Interface swaps in a minibinder against a Lachnospiraceae carbohydrate-binding protein

The target is a carbohydrate-binding domain-containing protein from Lachnospiraceae, and the sequence used may be a single domain of it.

Target sequence: MIYEIHTIQEKSQLKDCPIFHIDQYNWGGDYRPAAYGTMAYIKEKGFVVSMKCEEKDPLRTFINNEDPVFQDSAMEVFIDFAPETEKGTYVNIEMNANGAMLNRFGEKPPGRKVYTEFTNARCFCMAQVNKDSWTVEVQIPLQYVKDLFGKESFEPGDKIRCNFYKLCHNDIPIAHYGSYTKIDLPSWNFHLPEYFADAVIME

Starting minibinder, 77 residues: MLTIEEALALLRELKRKAEEEEEDDDFQYSVILDMKDGSEVIFRADRISELFDETEEYISNNSGVVKIEYKRTKILR

The two are predicted to dock like this:
């Protein structure tokens, strides 16, 4: 399983990018809302990730960045931007339908830190709530990647590792846990860089 | 419904007022757009300039804005 990260000139081209599907719902339950998205690289600017869930009235009680948005309806992207270093560090970016974003960096728990401890760059989150669906979009500036992972630029053929998630860790109305890659483990855990998929920068 | 030009003019007025305020690490800033089709678009940032630059780009490429609201929210820990 490989995701092709297209290099685009502007965000309006995101609609032409390949679609990843968050359809591996783990750990039981019948509530499995359709979730999917796109990821692209904008040369010299950074990455953009857009995710949509066909979910009506998403739970959205948190409003501040670094709130525990995984207890709301949330969509998430976890990324190791420099897998060639074998450091095992990655970011987890988690967003609810209010655009509140949790964004941490480090190795597998415990001890992950808020990304603002490592960089003056800021990710930017937009959310949209529709009648029968909702979306989030995060812009990840190249300076963020440089300061956290030491990567200054990306060229076609370069590889990162990532996973995408849809969840709600709350029984309101029903807990659910979906991933882009299959996670065949007995209990919920998304902090599994060994289960990330390859993603390759394309022209 | 506002035209794109009317929406941008309103956003720029809100931006000027927001930039006269001192940024504070204890605050987050948001712009909320109500759209003609009933959808709600939410922009959230820790920095005022980034918030308005991104919102301006969105409005420039998307007609149908009905209402623009700017909020300054104190983060309590």
């Amino acid at each position: 399983m490989i995701y092709e990260i297209h290099t685009i000139q502007e965000k309006s081209q995101l609609k032409d990018c390949p679609i990843f599907h968050i359809d591996q719902y783990n750990w039981g339950g019948d509530y499995r809302p359709a979730a999917y998205g796109t990821m692209a690289y904008i040369k010299e600017k950074g990455f953009v990730v857009s995710m949509k869930c066909e979910e009506k009235d998403p739970l959205r009680t948190f409003i501040n960045n670094e709130d525990p948005v995984f207890q709301d309806s949330a969509m998430e992207v976890f990324i190791d931007f420099a897998p060639e270093t074998e450091k095992g560090t990655y970011v987890n970016i988690e967003m609810n339908a209010n655009g509140a974003m949790l964004n941490r960096f480090g190795e597998k728990p415990p001890g992950r830190k808020v990304y603002t401890e490592f960089t003056n760059a800021r990710c930017f989150c937009m959310a949209q709530v529709n009648k029968d669906s909702w979306t989030v979009e995060v812009q990840i500036p190249l300076q963020y990647v440089k300061d956290l992972f030491g990567k200054e630029s990306f060229e076609p053929g370069d590889k990162i590792r990532c996973n995408f998630y849809k969840l709600c860790h709350n029984d309101i109305p029903i807990a659910h846990y979906g991933s882009y890659t299959k996670i065949d483990l007995p209990s919920w855990n998304f902090h599994l860089p060994e289960y990330f998929a390859d993603a390759v920068i394309m022209e | 419904m506002l035209t794109i030009e009317e929406a941008l003019a309103l956003l720029r007025e809100l931006k000027r007022k927001a930039e006269e305020e001192e940024e504070d690490d204890d605050f987050q800033y948001s712009v909320i757009l109500d759209m003609k089709d009933g959808s709600e678009v939410i922009f959230r940032a820790d920095r005022i300039s980034e918030l308005f630059d991104e919102t301006e780009e969105y409005i420039s490429n998307n007609s149908g804005v009905v209402k623009i609201e700017y909020k300054r929210t104190k983060i309590l820990r």

The site centers on the target strand from F124 to V129, flanked by loops carrying R60, N64, N65, N98 and R122. The binder's second strand pairs with it through backbone hydrogen bonds, and the binder's second helix lies against target F124 and M126. All structures and binding effects here are computed, not measured. Each mutant is made from and compared with the working design, meaning the best so far.

1. F43K and I75H replace a strand phenylalanine resting on target F124 and M126, and a tail isoleucine grazing target N64. The pair is predicted to be deleterious. K43 reaches the same two residues but sits near the positive target K11, and H75 only brushes target N65. A charge on a hydrophobic patch, beside a like charge, is a plausible cost, though the swaps are not separated.

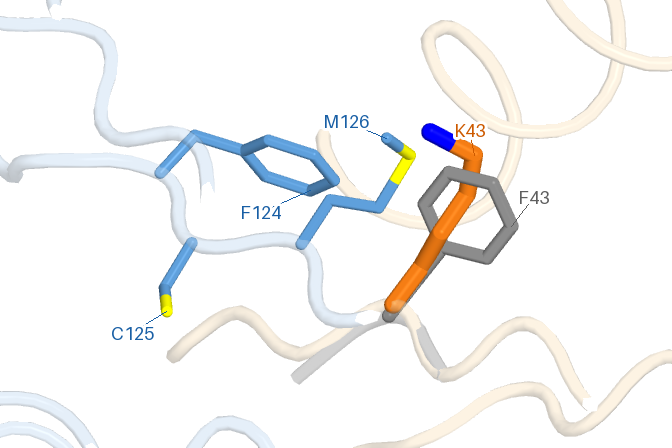
F43K beside target F124, C125 and M126, with the old side chain gray, the new one orange and target residues blue. These views use one predicted model apiece and draw its polar contacts as dashes; only those that persist from model to model count as bonds in the text.

2. S39N and V41L alter the second strand, where S39 meets target N130 and V41 lies against target M126 and Q128. The modelled interface deteriorates sharply. N39 adds a hydrogen bond to target N130 and L41 keeps valine's partners, so the contacts do not explain the drop. Leucine may fit this strand position less well than the compact, beta-branched valine.

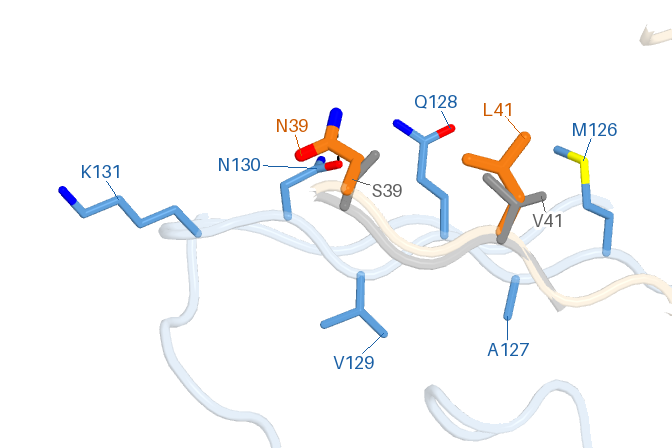
S39N and V41L along target M126 to K131.

3. T73S and L76S sit near the binder's C terminus, where T73 skims target I63 and N64 and L76 has no lasting contact. The calculation favors this mutant, and it becomes the working design. S73 and the backbone of binder K74 both hydrogen-bond to target N64, while S76 remains free. The smaller side chains may let this segment settle against the polar loop.

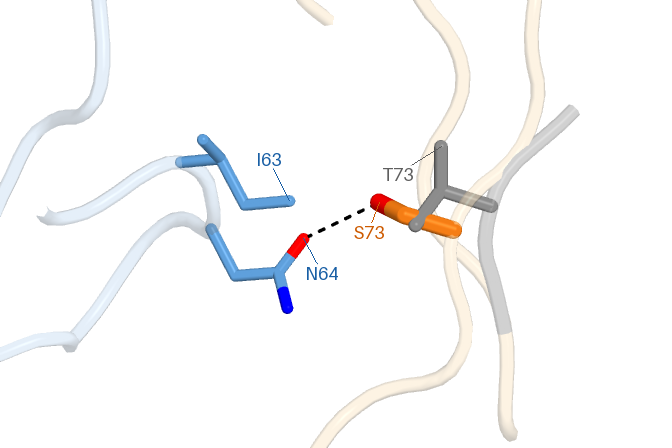
T73S with target I63 and N64.

4. E40I, E50I and E54S remove three glutamates. E40 forms a salt bridge with target R60, E50 grazes target R122 and F124, and E54 touches target F124 and hydrogen-bonds to target Q139. The mutant is expected to be a weaker binder. I50 and S54 both contact target F124, but the links to target R60 and Q139 vanish, as does binder D46's bridge to target R122. The lost polar contacts probably outweigh the added packing.

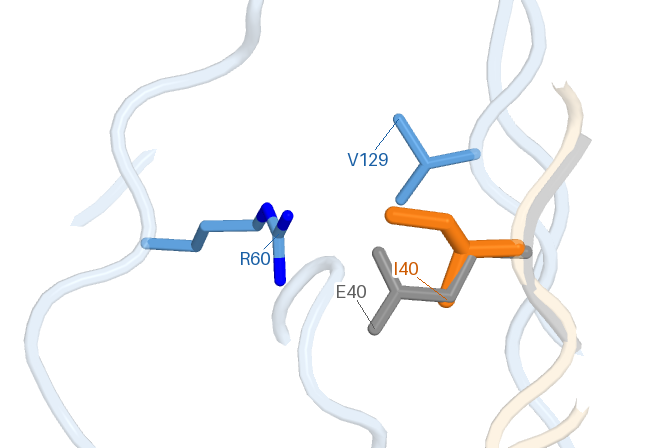
E40I with target R60 and V129.

5. E40I returns with Y58F, changing the partner of target R60 and a helix tyrosine that leans on target M126. The result is predicted to be neutral, so the working design stays. I40 keeps the backbone bond to target V129, and F58 still covers target M126. The salt bridge and the hydroxyl both look dispensable, which points to the helix swaps as the cost in mutant 4.

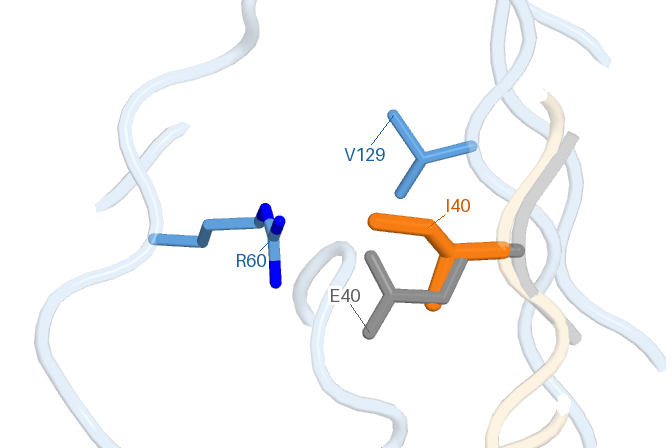
E40I next to target R60 and V129.

6. K15Q, D46E and E50T change a lysine with no steady target contact, an aspartate bridged to target R122, and a glutamate at the fringe of target R122 and F124. The modelled interface improves, and all three swaps enter the working design. E46 keeps the bridge, lies along target R122 and hydrogen-bonds to target N65. T50 rests on target F124, and binder E54 gains a bridge to target K11. Glutamate's longer reach and threonine's packing are likely contributors, though neither is isolated.

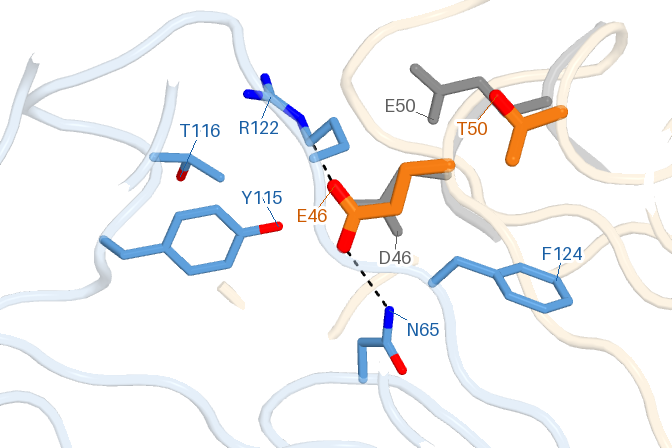
D46E and E50T among target N65, Y115, T116, R122 and F124.

7. I75A and S76I alter the tail. In the current model, I75 lies on target N65 and E66, while S76 pairs with the backbone of target N65, touches target E66 and hydrogen-bonds to target D67. The swaps are predicted to destabilize the complex. A75 only grazes target N64, and I76 holds no steady contact. Less packing at 75, more bulk at 76, or both may loosen the tail.

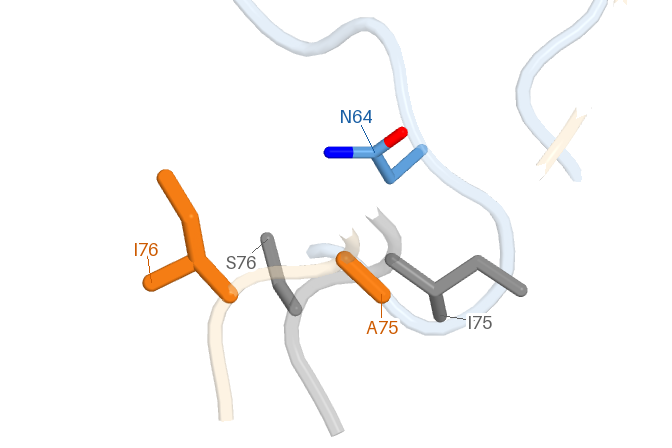
S76I and I75A near target N64, with the old binder laid onto the new pose.

8. I42L, E54K and K74E come together. I42 contacts target N98 and the backbone of target A127, E54 engages target K11, F124 and Q139, and K74 brushes target N64. The calculation strongly disfavors the mutant. L42 adds packing on target A127 and the E74 backbone bonds to target N64, but K54 loses the bridge to target K11, and binder R47 loses its bond to target N120. Charge reversal at 54 is a reasonable suspect.

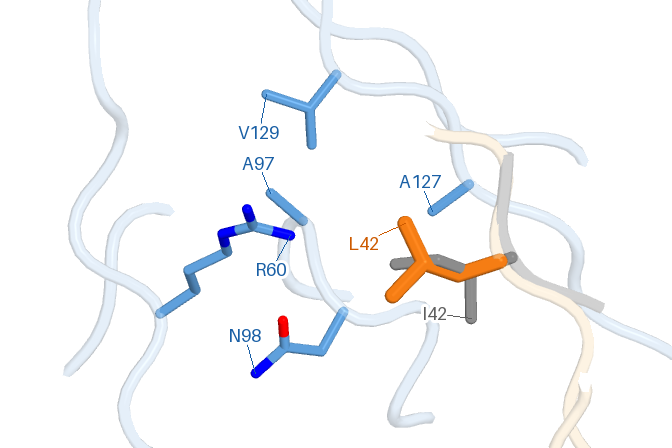
I42L amid target R60, A97, N98, A127 and V129.

9. E46D, R47E and S76P affect two binder loops. E46 holds target N65 and R122, R47 bonds to the backbone of target N120 and lies against target R122, and S76 meets target N65 to D67. A much weaker binder is expected. D46 retains only the salt bridge, E47 disengages, and P76 trades its hydrogen bonds for packing on target N64. Arginine's contacts may be worth more than relief from its like-charge neighbor, although the other swaps confound this.

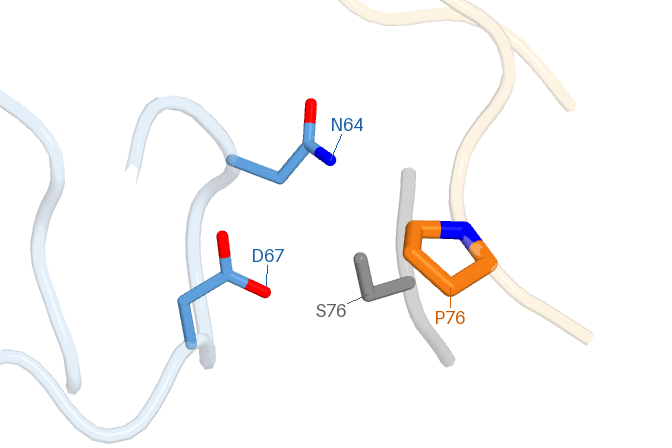
S76P near target N64 and D67, with the old binder laid onto the new pose.

10. I42L, E46M and R47Y replace the isoleucine on target N98 and the two charged residues against target R122. The combination is predicted to be deleterious. L42 adds contact with target A127, and Y47 preserves arginine's hydrogen bond and packing. M46 touches target T116 and R122 without glutamate's polar bonds, and binder R77 slips off target E66, V114 and T116. Hydrophobic contact at 46 may be a poor substitute for charge pairing.

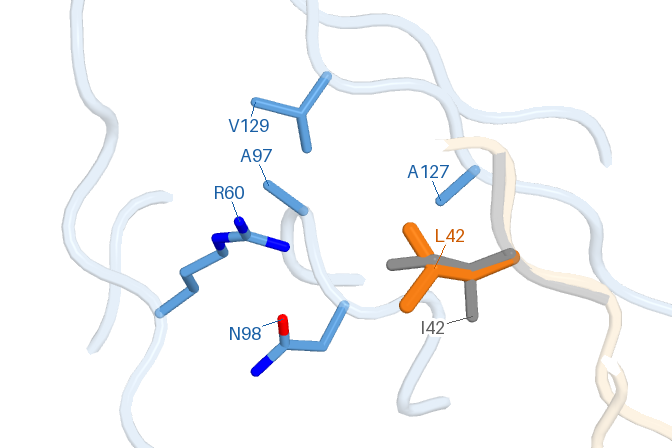
I42L with target R60, A97, N98, A127 and V129.

11. V41Y, E54V and S76R change the valine on target M126 and Q128, the glutamate linked to target K11 and Q139, and the serine bonded to target N65 and D67. They are predicted to destabilize the complex greatly. Y41 hydrogen-bonds to target Q128 but leaves target M126, V54 keeps only target F124, and R76 hardly reaches the loop. With three regions losing contacts, the damage may be shared.

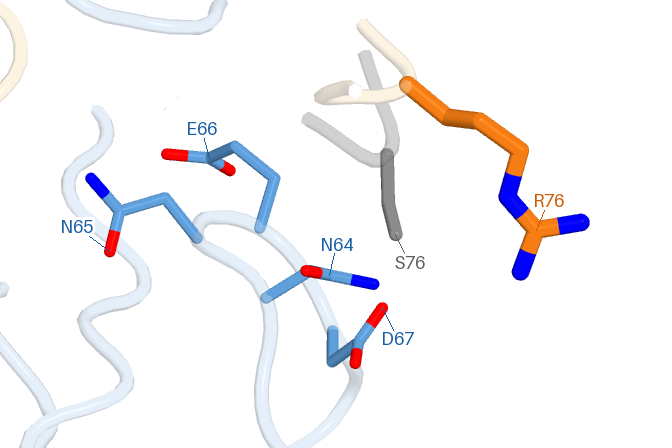
S76R beside target N64 to D67.

12. I42F and R44N lie in the pairing strand. I42 touches target N98, while R44 rests on target G99 and bonds to the backbones of target N98 and C125. The calculation finds little difference, and neither swap is kept. F42 adds packing on target A127, and N44 bonds to the backbones of target N98 and G99. Strand pairing survives at both positions, which may explain the tolerance.

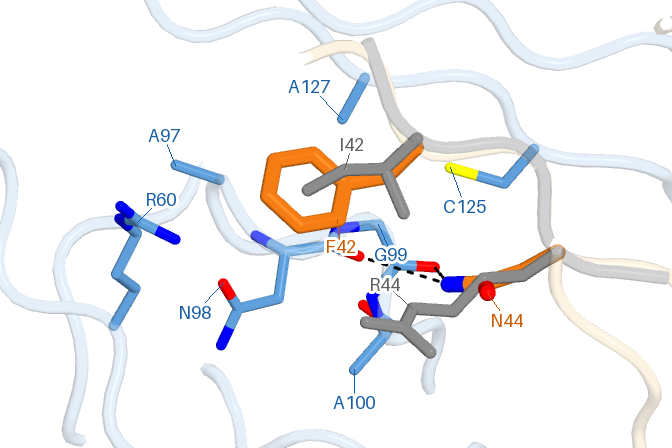
I42F and R44N with target residues including N98, G99, C125 and A127.

13. I42H, R47H and T50L replace residues touching target N98, target N120 and R122, and target F124, respectively. The modelled interface deteriorates. H42 gains a hydrogen bond to target R60 and L50 stays on target F124, but H47 loses target N120 and scarcely meets target R122. The binder's tail also sheds some packing. Histidine's shorter reach at 47 could be part of the cost.

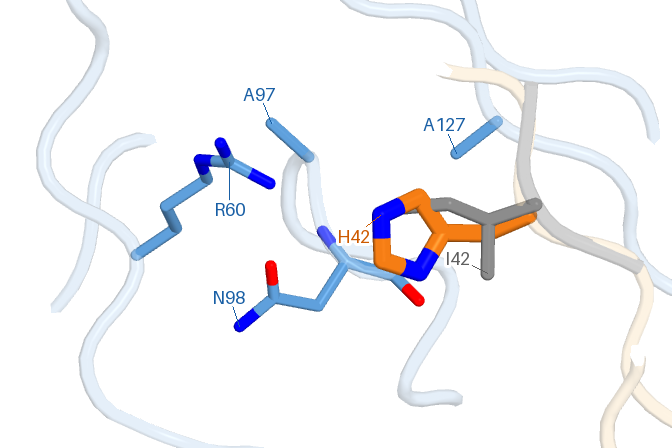
I42H with target R60, A97, N98 and A127.

14. V41L, I42V and E54Q are conservative swaps at residues contacting target M126 and Q128, target N98 and A127, and target K11, F124 and Q139. The mutant is predicted to be strongly deleterious. V42 keeps isoleucine's contacts, but L41 leaves target M126, and Q54 loses the salt bridge while holding its other partners. As in earlier mutants, the likely sensitivities are size at 41 and charge at 54.

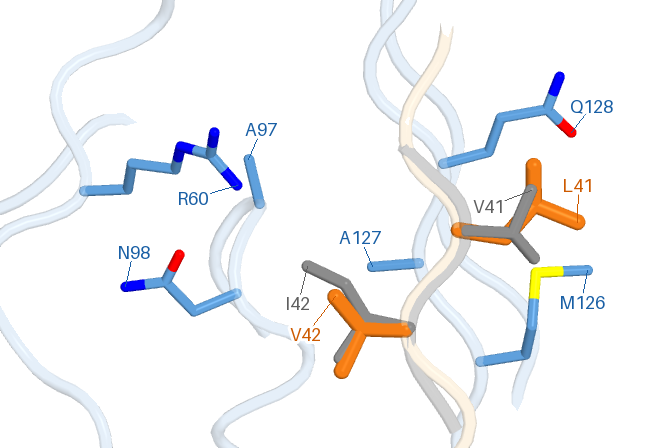
I42V and V41L with target residues including N98, M126, A127 and Q128.

15. E40K reverses the charge paired with target R60, and R44M replaces the arginine bonded to the backbone of target N98. Predicted binding is essentially unchanged, and the working design stands. Both side-chain bonds disappear, yet K40 and M44 keep their backbone pairing with target V129 and C125, and M44 still lies on target G99. These positions seem to work mainly through the backbone.

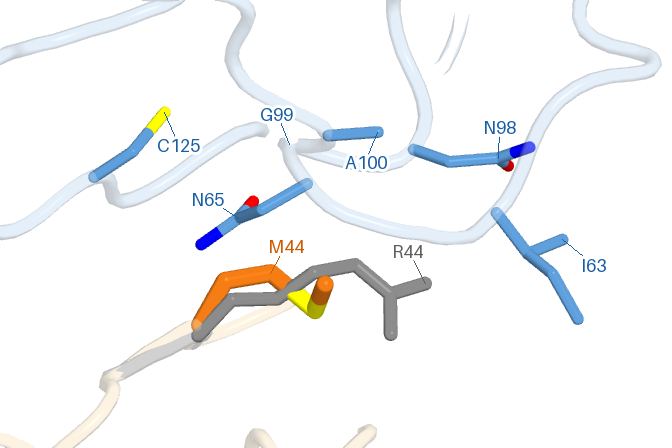
R44M among target I63, N65, N98, G99, A100 and C125.

16. S39V, K74Q and I75N change the serine on target N130, the lysine skimming target N64, and the isoleucine on target N65 and E66. This mutant is disfavored by the calculation. V39 shifts to target Q128 and the Q74 backbone bonds to target N64, but N75 disengages and binder S76 loses its backbone pairing with target N65. Together with mutant 7, this suggests that I75 helps seat the tail.

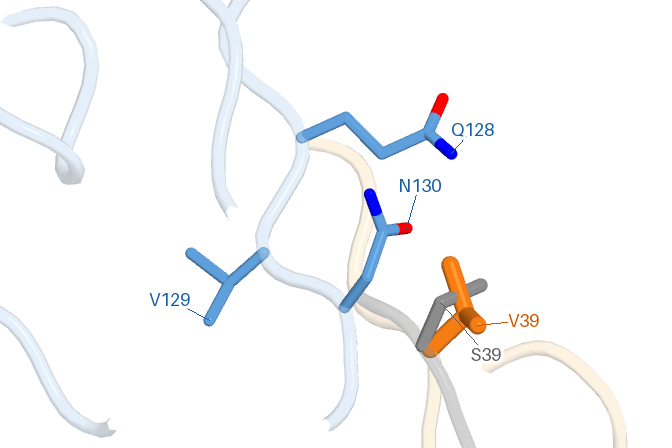
S39V with target Q128, V129 and N130.

17. K74R and S76A alter a lysine in light contact with target N64 and the serine bonded to target N65 and D67. The modelled interface is about as good as before, and the swaps are not carried forward. R74 remains marginal, and A76 merely brushes target E66. Serine's hydrogen bonds therefore appear expendable, and small size may matter more at 76.

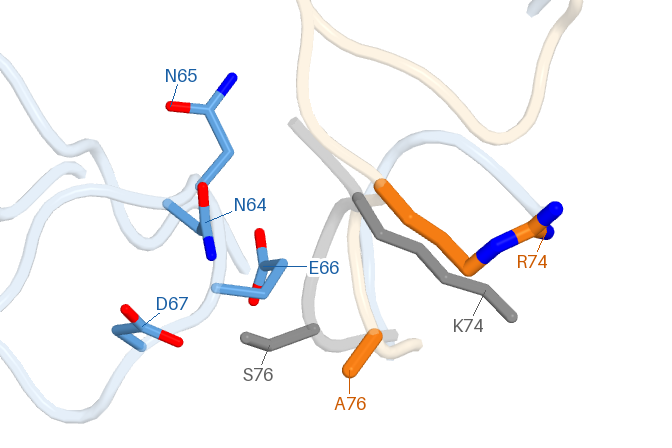
S76A and K74R along target N64 to D67.

18. R44K, A45R and E46L change consecutive residues: R44 pairs with target C125, A45 sits on target F124, and E46 holds target N65 and R122. The mutant is expected to be a far weaker binder. K44 contacts target I63 and N98 to A100 but loses its strand pairing, although R45 bonds to the backbone of target C125. L46 loses the salt bridge, and binder F43 comes off target F124. A bulky residue at 45 may distort the strand's end, compounding the lost charge at 46.

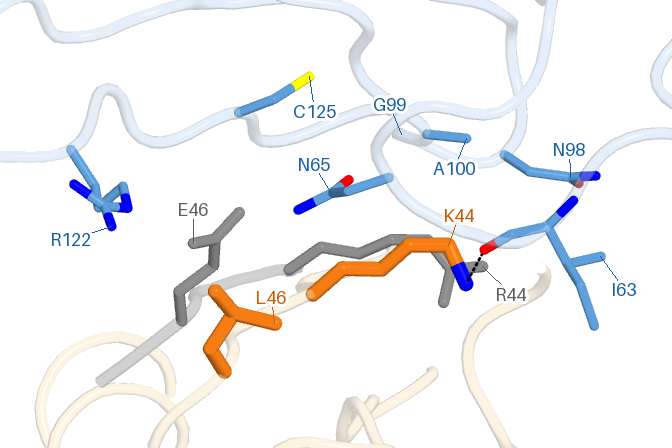
R44K and E46L with target residues including I63, N98, R122 and C125.

The best design overall is mutant 6, which carries K15Q, D46E, E50T, T73S and L76S. It is predicted to be a much stronger binder than the start, and its interface is modelled with confidence.

Final sequence: MLTIEEALALLRELQRKAEEEEEDDDFQYSVILDMKDGSEVIFRAERISTLFDETEEYISNNSGVVKIEYKRSKISR

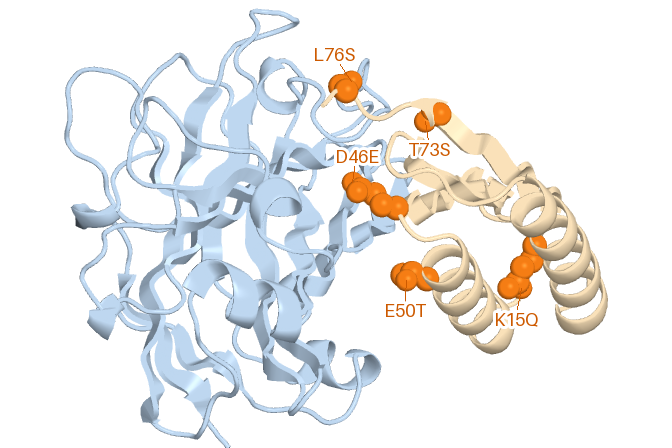
The whole final complex, with the target pale blue, the binder pale orange and side chains that differ from the start as orange spheres.

The predictions favor a binder strand whose positions 40, 42 and 44 pair with the backbone of target V129, A127 and C125. Their side chains have some freedom, since isoleucine or lysine at 40, phenylalanine at 42, and asparagine or methionine at 44 all occur in neutral mutants. The intervening positions look stricter. Compact V41, aromatic F43 and small A45 cover target F124 and M126, supported from the binder's helix by T50 and an aromatic ring at 58.

Around this core, the calculation favors glutamate at binder 46 for target R122 and N65, arginine at 47 for the backbone of target N120, and glutamate at 54 for target K11 and Q139. Along the target loop from N64 to D67, it favors serine at binder 73, isoleucine at 75 and a small residue at 76. Because every mutant combines swaps, these preferences remain inferences. The predictions argue against enlarging 41 or 45, putting a charge at 43, removing the negative charge at 46 or 54, and giving up binder R47 or I75.